# Fitting a minibinder to a strand edge of DNA polymerase V

The target, the autoproteolytic subunit of the bacterial translesion DNA polymerase V, poses a problem of mixed chemistry. Its site combines a strand edge that offers backbone hydrogen bonds, a cluster of nonpolar side chains, and loops carrying both positive and negative charges. A binder has to meet all of these with one small surface.

Target sequence: MLTSLHDFISASLFSTRELPLFGCPVPAGFPSPADDHLEGPFDLNRLLFRHPASTFLARVSGDSMIEAGIHPGDLVAVDRALRADHGSIVVAVVEGEHTIKRLQFRAGQPWLVAENARYAPLPIDPDVGLLVWGVVTHVIHSLAGAPAAK

Starting minibinder, 71 residues: GSTRYKSSVKKFKKDGYIIELYEDAYFDEDTKEWVYDYLVRKWDIEKKEYVPPQKIISKKQYNELIKELSQ

Here is the predicted structure of the unmutated complex.
């Protein structure tokens, strides 16, 4: 597991923060908004976590998924209650290590495919099978802090 | 992601779990072929939640599990 100790803290230990959501697209250079464009309070935790008890955040290392918009240093939300399907981005166990890849099926054979042309697709022996720990549902990429750590 | 075209599930109760065996079929537009995949996961009856990990399996393993769990 790539995340720190706070993955063992239930959502009830973090303050729920309700945020305004604009009911229309916000153009670049938007002037002072009038309150009449605001929708009701919005709970980001509810939006992101369909199954909060089965969802955890993980920090991404490596660059094998950059073409899916997942970069080193990003956070991903991983839902352990979602069924993995063709096309899912999954956290799978390969050679005893957790890895993030896209799951594909071709002629009945599962493949783990990086979203980076530098990495070869990995065929999975169907008689060995593939353990899927969870399905990646969201990526959180920080733009304000992006140049500091990379 | 392809749109899922057809899915079937078989469920077996064993040792406090519901074992779910999936057979899915979808049409791969790139290869123009129907693709089948097989998956097993467990539902914990008492905790009312799925138990990770789920496992992608072969057709052979799928058939073996159905035979074993049907006894």
């Amino acid at each position: 597991m790539l995340t720190s100790l706070h993955d063992f803290i239930s959502a009830s230990l973090f303050s729920t923060r309700e945020l305004p959501l604009f009911g229309c697209p916000v153009p670049a250079g938007f002037p002072s908004p009038a309150d009449d464009h605001l929708e009701g309070p919005f709970d980001l935790n509810r939006l992101l976590f369909r199954h909060p008890a089965s969802t955890f955040l993980a920090r991404v290392s490596g660059d094998s998924m950059i073409e899916a918009g997942i970069h080193p240093g990003d956070l991903v939300a991983v839902d352990r209650a979602l069924r993995a399907d063709h096309g899912s981005i999954v956290v799978a166990v390969v050679e005893g290590e957790h890895t993030i890849k896209r799951l594909q099926f071709r002629a009945g054979q599962p493949w783990l495919v990086a979203e980076n042309a530098r990495y070869a697709p990995l065929p999975i022996d169907p008689d060995v099978g593939l353990l899927v720990w969870g399905v990646v549902t969201h990526v959180i990429h920080s733009l304000a802090g992006a140049p500091a750590a990379k | 992601g392809s749109t899922r075209y057809k899915s079937s599930v078989k469920k077996f109760k064993k040792d406090g779990y519901i074992i779910e065996l999936y057979e899915d079929a979808y049409f791969d537009e790139d290869t123009k072929e129907w693709v089948y995949d097989y998956l097993v996961r467990k539902w914990d009856i008492e905790k009312k939640e799925y138990v990770p990990p789920q496992k992608i399996i072969s057709k052979k393993q799928y058939n073996e599990l159905i035979k074993e769990l049907s006894q």

All structures and binding outcomes here are computed predictions, not measurements.

In the starting model, binder strand 5 pairs with the target strand at L130 and V132. Binder strands 2 and 3 face the target's F105 and its loop from R80 to H86, while binder S58 and Q61 reach a second loop at P126 and D127. Every residue numbered 80 or higher belongs to the target. Each mutant is made from the best design so far, called the template, and compared with it.

## 1. Q54F

Binder Q54, on strand 5, hydrogen-bonds to the backbone of target L82 and A84, lies against R83 and V132, and pairs its own backbone with V132. The predicted verdict on Q54F is a severely impaired binder.

The mutant cannot be placed reliably on the target. Phenylalanine has no amide to partner the loop's backbone groups, which probably explains the loss, and its bulk may add to the problem.

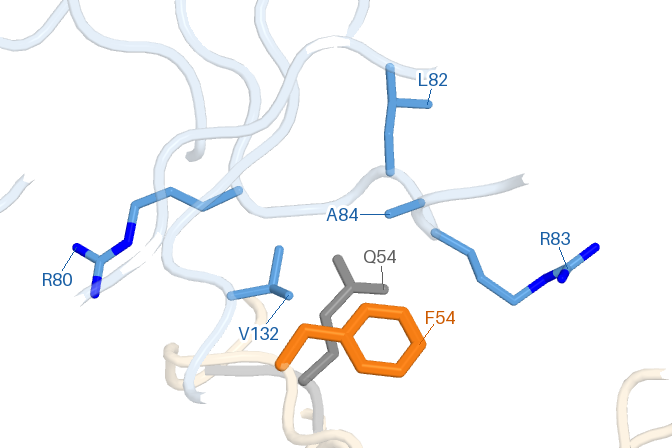
Q54F is shown with target R80, L82, R83, A84 and V132, with the old side chain in gray, the new one in orange and target residues in blue. Only one of the repeated predictions is pictured each time, with dashes for its possible hydrogen bonds; the description keeps to bonds found in a majority of the models.

## 2. G1Y

G1Y puts a large ring at the binder's N-terminus, where glycine makes no lasting contact with the target. Compared with the template, it is predicted to produce much looser binding.

No trustworthy bound structure emerges. The contacts do not explain why a position outside the interface has so large an effect.

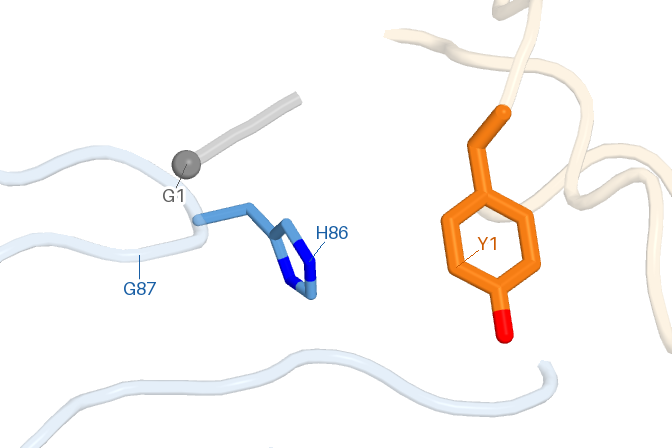
The G1Y mutant is laid onto the earlier design's pose, with target H86 and G87 drawn.

## 3. S58W

Binder S58, in the loop after strand 5, rests on target P126, shares a backbone hydrogen bond with it, and hydrogen-bonds to D127. In the model, S58W likely disfavors complex formation.

The tryptophan spreads over target P110, I124, D125, P126 and G129, but the hydrogen bonds at this position disappear, as does the one from binder Q61 to the D127 backbone. Broader contact apparently fails to make up for a disturbed polar fit.

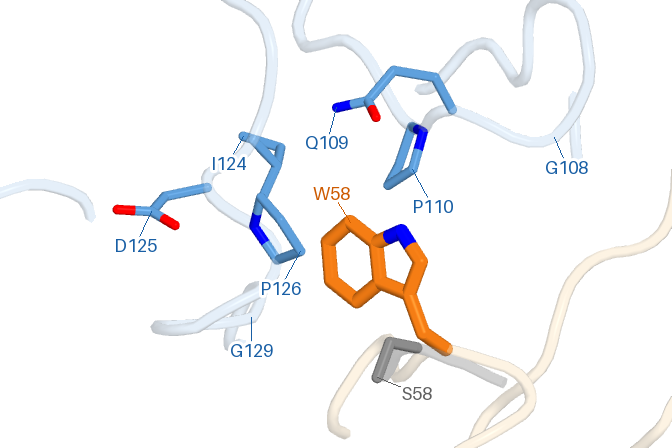
S58W is shown among target residues including P110, I124, D125, P126 and G129.

## 4. I56N

Binder I56, on strand 5, nestles among target L103, F105, P110, L130 and V132, and pairs its backbone with L130. I56N substitutes a polar side chain of similar size. The computed verdict is a greatly weakened binder.

The prediction settles on no dependable arrangement. Burying an amide among nonpolar groups probably strips away its water without supplying replacement hydrogen bonds.

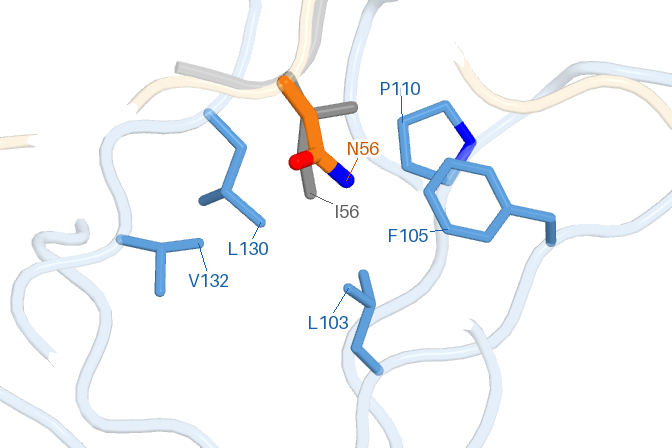
The I56N mutant is laid onto the earlier design's pose beside target L103, F105, P110, L130 and V132.

## 5. R4E

R4E reverses the charge of a binder loop residue that has no persistent target partner. Relative to the template, it produces tighter predicted binding, and the mutation is carried forward.

E4 has no persistent partner either. Elsewhere, binder R41 now lies near the like-charged target R83, Y26 stops packing against F105, and I56 loses touch with L103. These shifts do not explain the gain. A longer-range electrostatic effect is possible, but remains a guess.

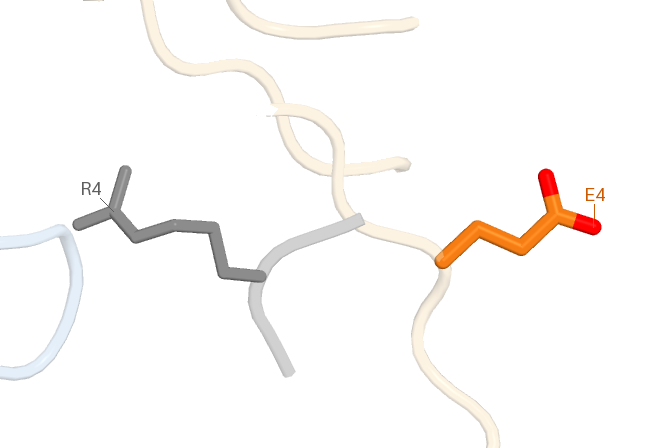
R4E is shown with the old binder laid onto the new pose and no target residue close enough to draw.

## 6. L39Y

Binder L39, on strand 3, sits against target R83 and A84. L39Y is predicted to strongly disfavor complex formation.

The resulting complex is too uncertain for its contacts to be read. A plausible reason is that the long, rigid phenol cannot fit where leucine meets the loop.

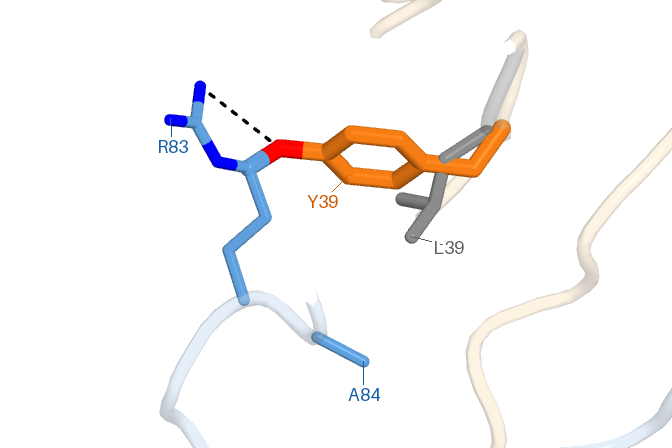
L39Y is shown beside target R83 and A84.

## 7. Y22E

Binder Y22, on strand 2, leans on target R83, and Y22E exchanges its ring for a negative charge. The modelled verdict is an impaired binder.

E22 still touches R83 and forms a salt bridge with it. Binder D37 also bridges to R83, and I56 regains target L103. Added contacts therefore need not mean a better design. Salt bridges must repay the cost of dehydrating their charges, and the tyrosine ring may simply be a better neighbor for this arginine.

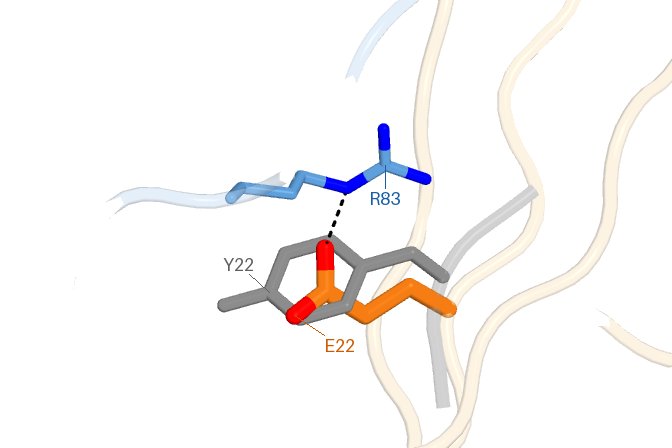
Y22E is shown next to target R83.

## 8. Y22W

Y22W replaces the same tyrosine, which lies against target R83, with a larger aromatic. Compared with the template, it produces looser computed binding.

W22 keeps the R83 contact, while binder V35 parts from target F105. The bigger ring may nudge the sheet out of position. Together with Y22E, this suggests that the position favors a ring of tyrosine's size and shape.

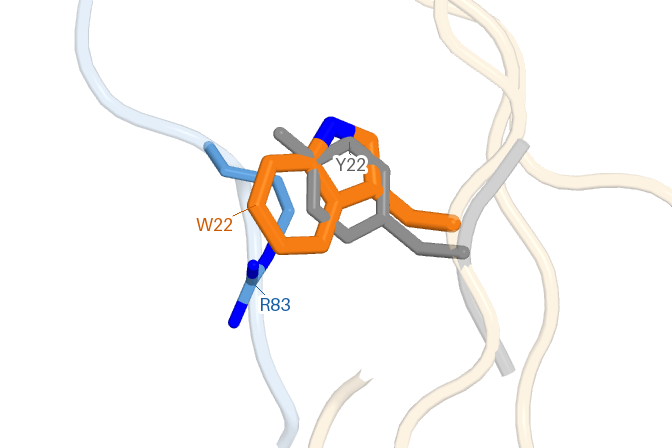
Y22W is shown next to target R83.

## 9. L39Q

L39Q places a flexible, polar side chain where the binder's leucine meets target R83 and A84. In the model, it likely disfavors complex formation by a wide margin.

No convincing docked arrangement is found. Glutamine is close to leucine in size, so bulk alone cannot explain both this result and L39Y. The position seems to need a side chain that is both compact and nonpolar.

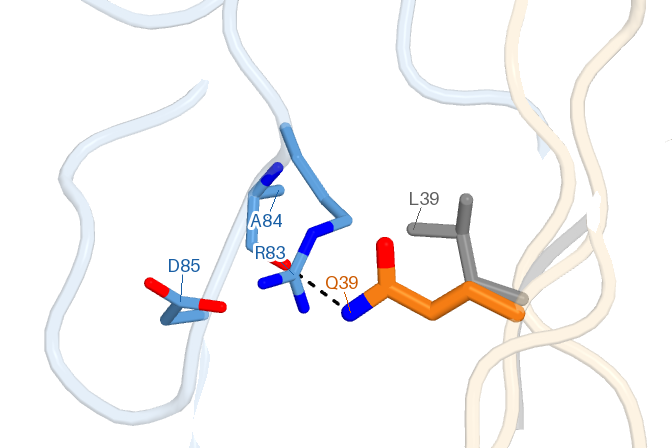
L39Q is shown with target R83, A84 and D85.

## 10. Q61R

Binder Q61, in helix 1, touches target D127 and hydrogen-bonds to its backbone. Q61R brings a positive charge to this position. The predicted verdict is a weaker binder.

R61 forms no salt bridge with D127, nor any stable target contact, while binder K55 picks up G129. Opposite charges in the same neighborhood do not necessarily pair. Arginine's length or charge may suit this spot poorly, though the contacts leave the cause unsettled.

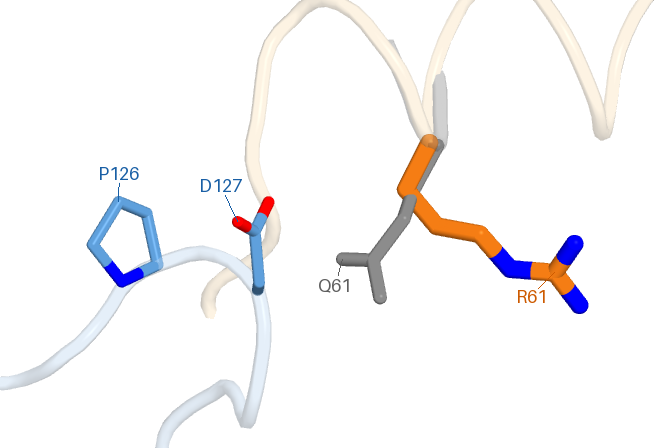
Q61R is shown with target P126 and D127.

## 11. R41F

Binder R41, on strand 3, hydrogen-bonds to the backbone of target A81 and lies against R83, although both arginines are positive. Set against the template, R41F produces far looser predicted binding.

The mutant's position on the target is uncertain. Phenylalanine removes the like charge but cannot donate a side-chain hydrogen bond, so the link to A81 may be worth more than the repulsion costs.

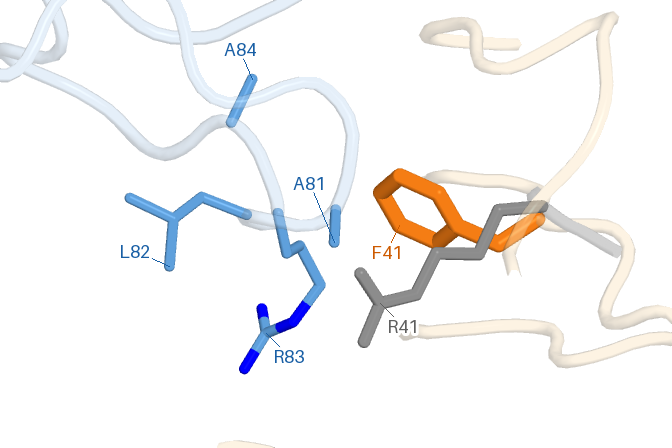
The R41F mutant is laid onto the earlier design's pose beside target A81, L82, R83 and A84.

## 12. D37F

Binder D37, on strand 3, contacts target F105. D37F is predicted to favor complex formation, and it joins R4E in the template.

F37 lies against target D85, H86 and F105, and binder Q54 gains packing with A84. The ring probably complements the flat side chains of H86 and F105 better than a carboxylate does. Removing a negative charge from the vicinity of D85 may also help.

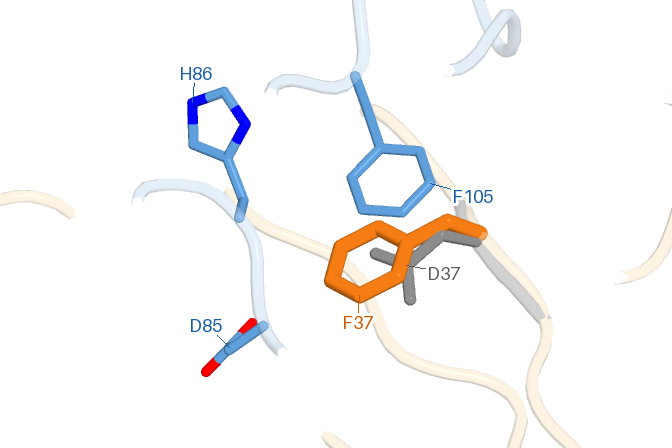
D37F is shown with target D85, H86 and F105.

## 13. L39P

L39P puts proline into binder strand 3, in place of the leucine that touches target R83 and A84. The computed verdict is an impaired binder.

P39 reaches R83 but not A84, and binder I56 loses target P110. Proline is shorter than leucine and lacks the backbone NH used in sheet pairing, either of which could matter. Its compact, nonpolar character may explain why the penalty is milder than for tyrosine or glutamine, although those mutants come from an earlier template.

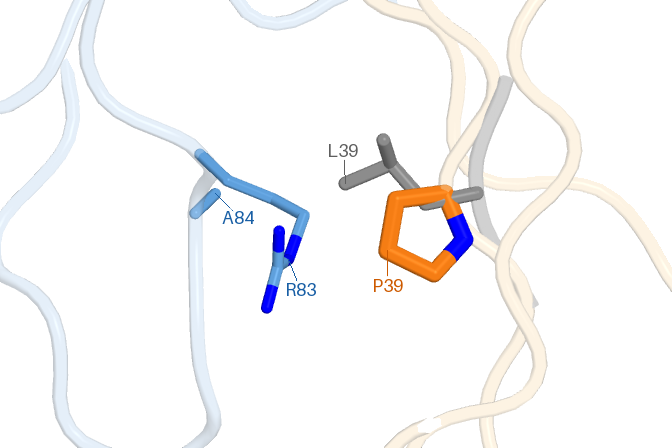
L39P is shown beside target R83 and A84.

## 14. Y5E

Binder Y5, on strand 1, only grazes target D85 and H86. Compared with the template, Y5E produces roughly equivalent predicted binding, so the tyrosine stays.

E5 makes no sustained contact with the target. Binder K55 gains G129, while L39 loses A84. The tyrosine probably contributes little, and the glutamate may be free to point away from the like-charged D85.

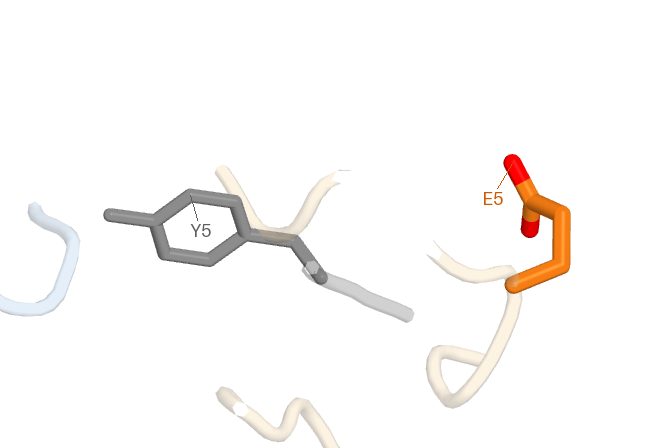
Y5E is shown with the old binder laid onto the new pose and no target residue near enough to draw.

## 15. Y5R

Y5R puts a long, positive side chain at the same position, where tyrosine brushes target D85 and H86. In the model, it likely favors complex formation, and the template becomes R4E/Y5R/D37F.

R5 forms a salt bridge with D85 and a hydrogen bond to the H86 backbone. Binder D24 is no longer close to the like-charged D85, and Q54 gives up its packing with A84. Since glutamate brings no benefit here, the gain plausibly comes from arginine's charge, reach and hydrogen-bond donors more than from removing the ring.

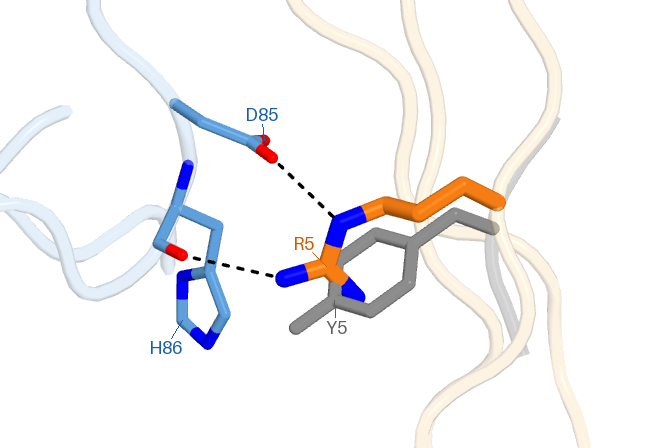
Y5R is shown with target D85 and H86.

## 16. I56K

In the current template, binder I56 sits against target F105, P110 and L130 and keeps its backbone pairing with L130. The predicted verdict on I56K is a badly impaired binder.

No reliable complex is obtained. As with asparagine, the likely cause is a water-loving group forced into a nonpolar cluster, this time with a full charge.

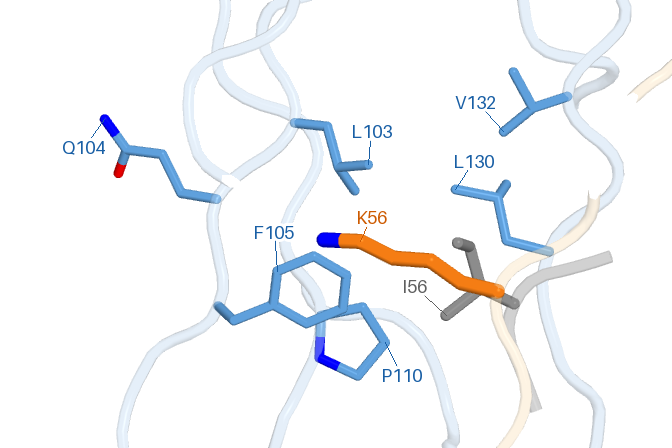
The I56K mutant is laid onto the earlier design's pose among target residues including L103, F105, P110, L130 and V132.

## 17. F37M

Binder F37 covers target D85, H86 and F105, and F37M trades its ring for a flexible nonpolar chain. Relative to the template, this produces looser modelled binding.

M37 retains H86 and F105 but not D85. Binder R5 also loses its hydrogen bond to the H86 backbone, and V35 loses F105. Nonpolar character alone seems insufficient, and the broad, rigid ring may help hold neighboring contacts in place.

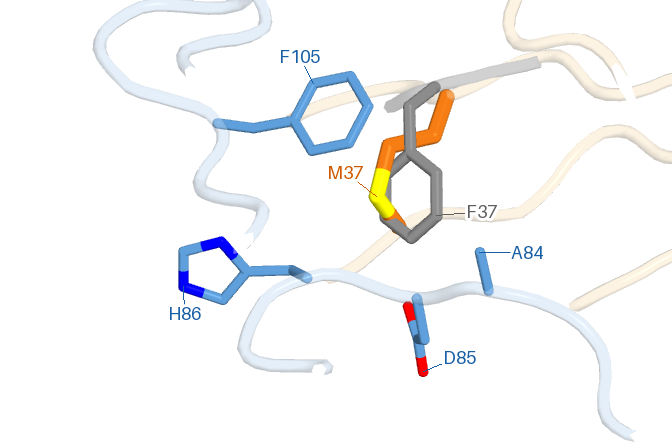
F37M is shown with target A84, D85, H86 and F105.

## 18. Y50W

Binder Y50, on strand 4, rests against target A81. Y50W is predicted to leave complex formation essentially unaffected, and it is not carried forward.

W50 touches the same alanine and nothing more. So small a partner probably offers no extra surface for the larger ring to use.

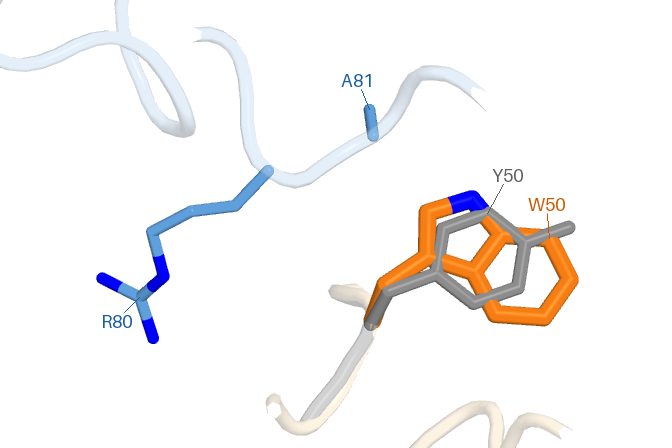
Y50W is shown with target R80 and A81.

## 19. Q61H

Binder Q61 hydrogen-bonds to the backbone of target D127 in the current template. The computed verdict on Q61H is an approximately equivalent binder, so glutamine remains.

H61 has no consistent target contact, which suggests that the hydrogen bond is dispensable here. Its loss alone is thus unlikely to explain Q61R, whose penalty may reflect arginine itself or the different template.

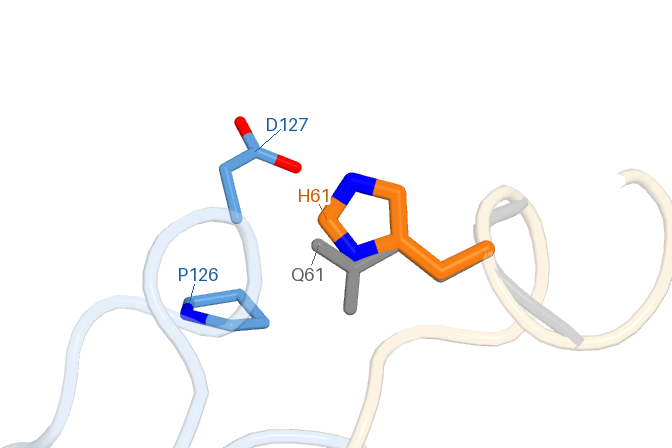
Q61H is shown with target P126 and D127.

## The final design

The best design overall is R4E/Y5R/D37F, which is predicted to bind far better than the starting minibinder and has a confidently modelled interface.

Final sequence: GSTERKSSVKKFKKDGYIIELYEDAYFDEDTKEWVYFYLVRKWDIEKKEYVPPQKIISKKQYNELIKELSQ

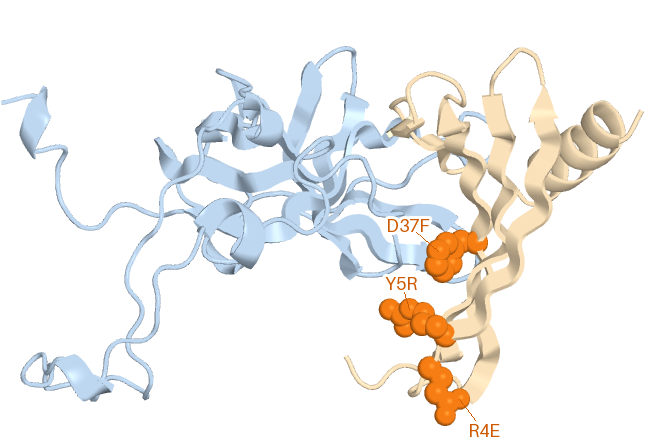
The whole final complex is shown with the target in pale blue, the binder in pale orange and the side chains that differ from the start as orange spheres.

## What this target wants from a binder

The predictions favor a binder strand that pairs with the target backbone at L130 and V132 and presents two different kinds of side chain. At binder position 54, they favor glutamine, which hydrogen-bonds to the backbone of target L82 and A84. At position 56, they favor nonpolar isoleucine against target F105, P110 and L130.

Along the target loop from A81 to H86, the preferred binder residues are tyrosine at 22 against R83, a compact nonpolar leucine at 39 over R83 and A84, and an aromatic ring at 37 spanning D85, H86 and nearby F105. Arginine is favored at 5, where it pairs with target D85, and at 41, where it reaches the A81 backbone. Binder positions 50 and 61 tolerate tryptophan and histidine, respectively. Away from the interface, glutamate is preferred to arginine at 4 and glycine to tyrosine at 1, for reasons the contacts do not reveal.

At the interface, the predictions argue most strongly against polar or charged side chains at binder position 56, polar or oversized ones at 39, and phenylalanine in place of the hydrogen-bonding residues at 41 and 54. They also discourage tryptophan at 22 or 58, glutamate at 22, methionine in place of the ring at 37, proline at 39 and arginine at 61.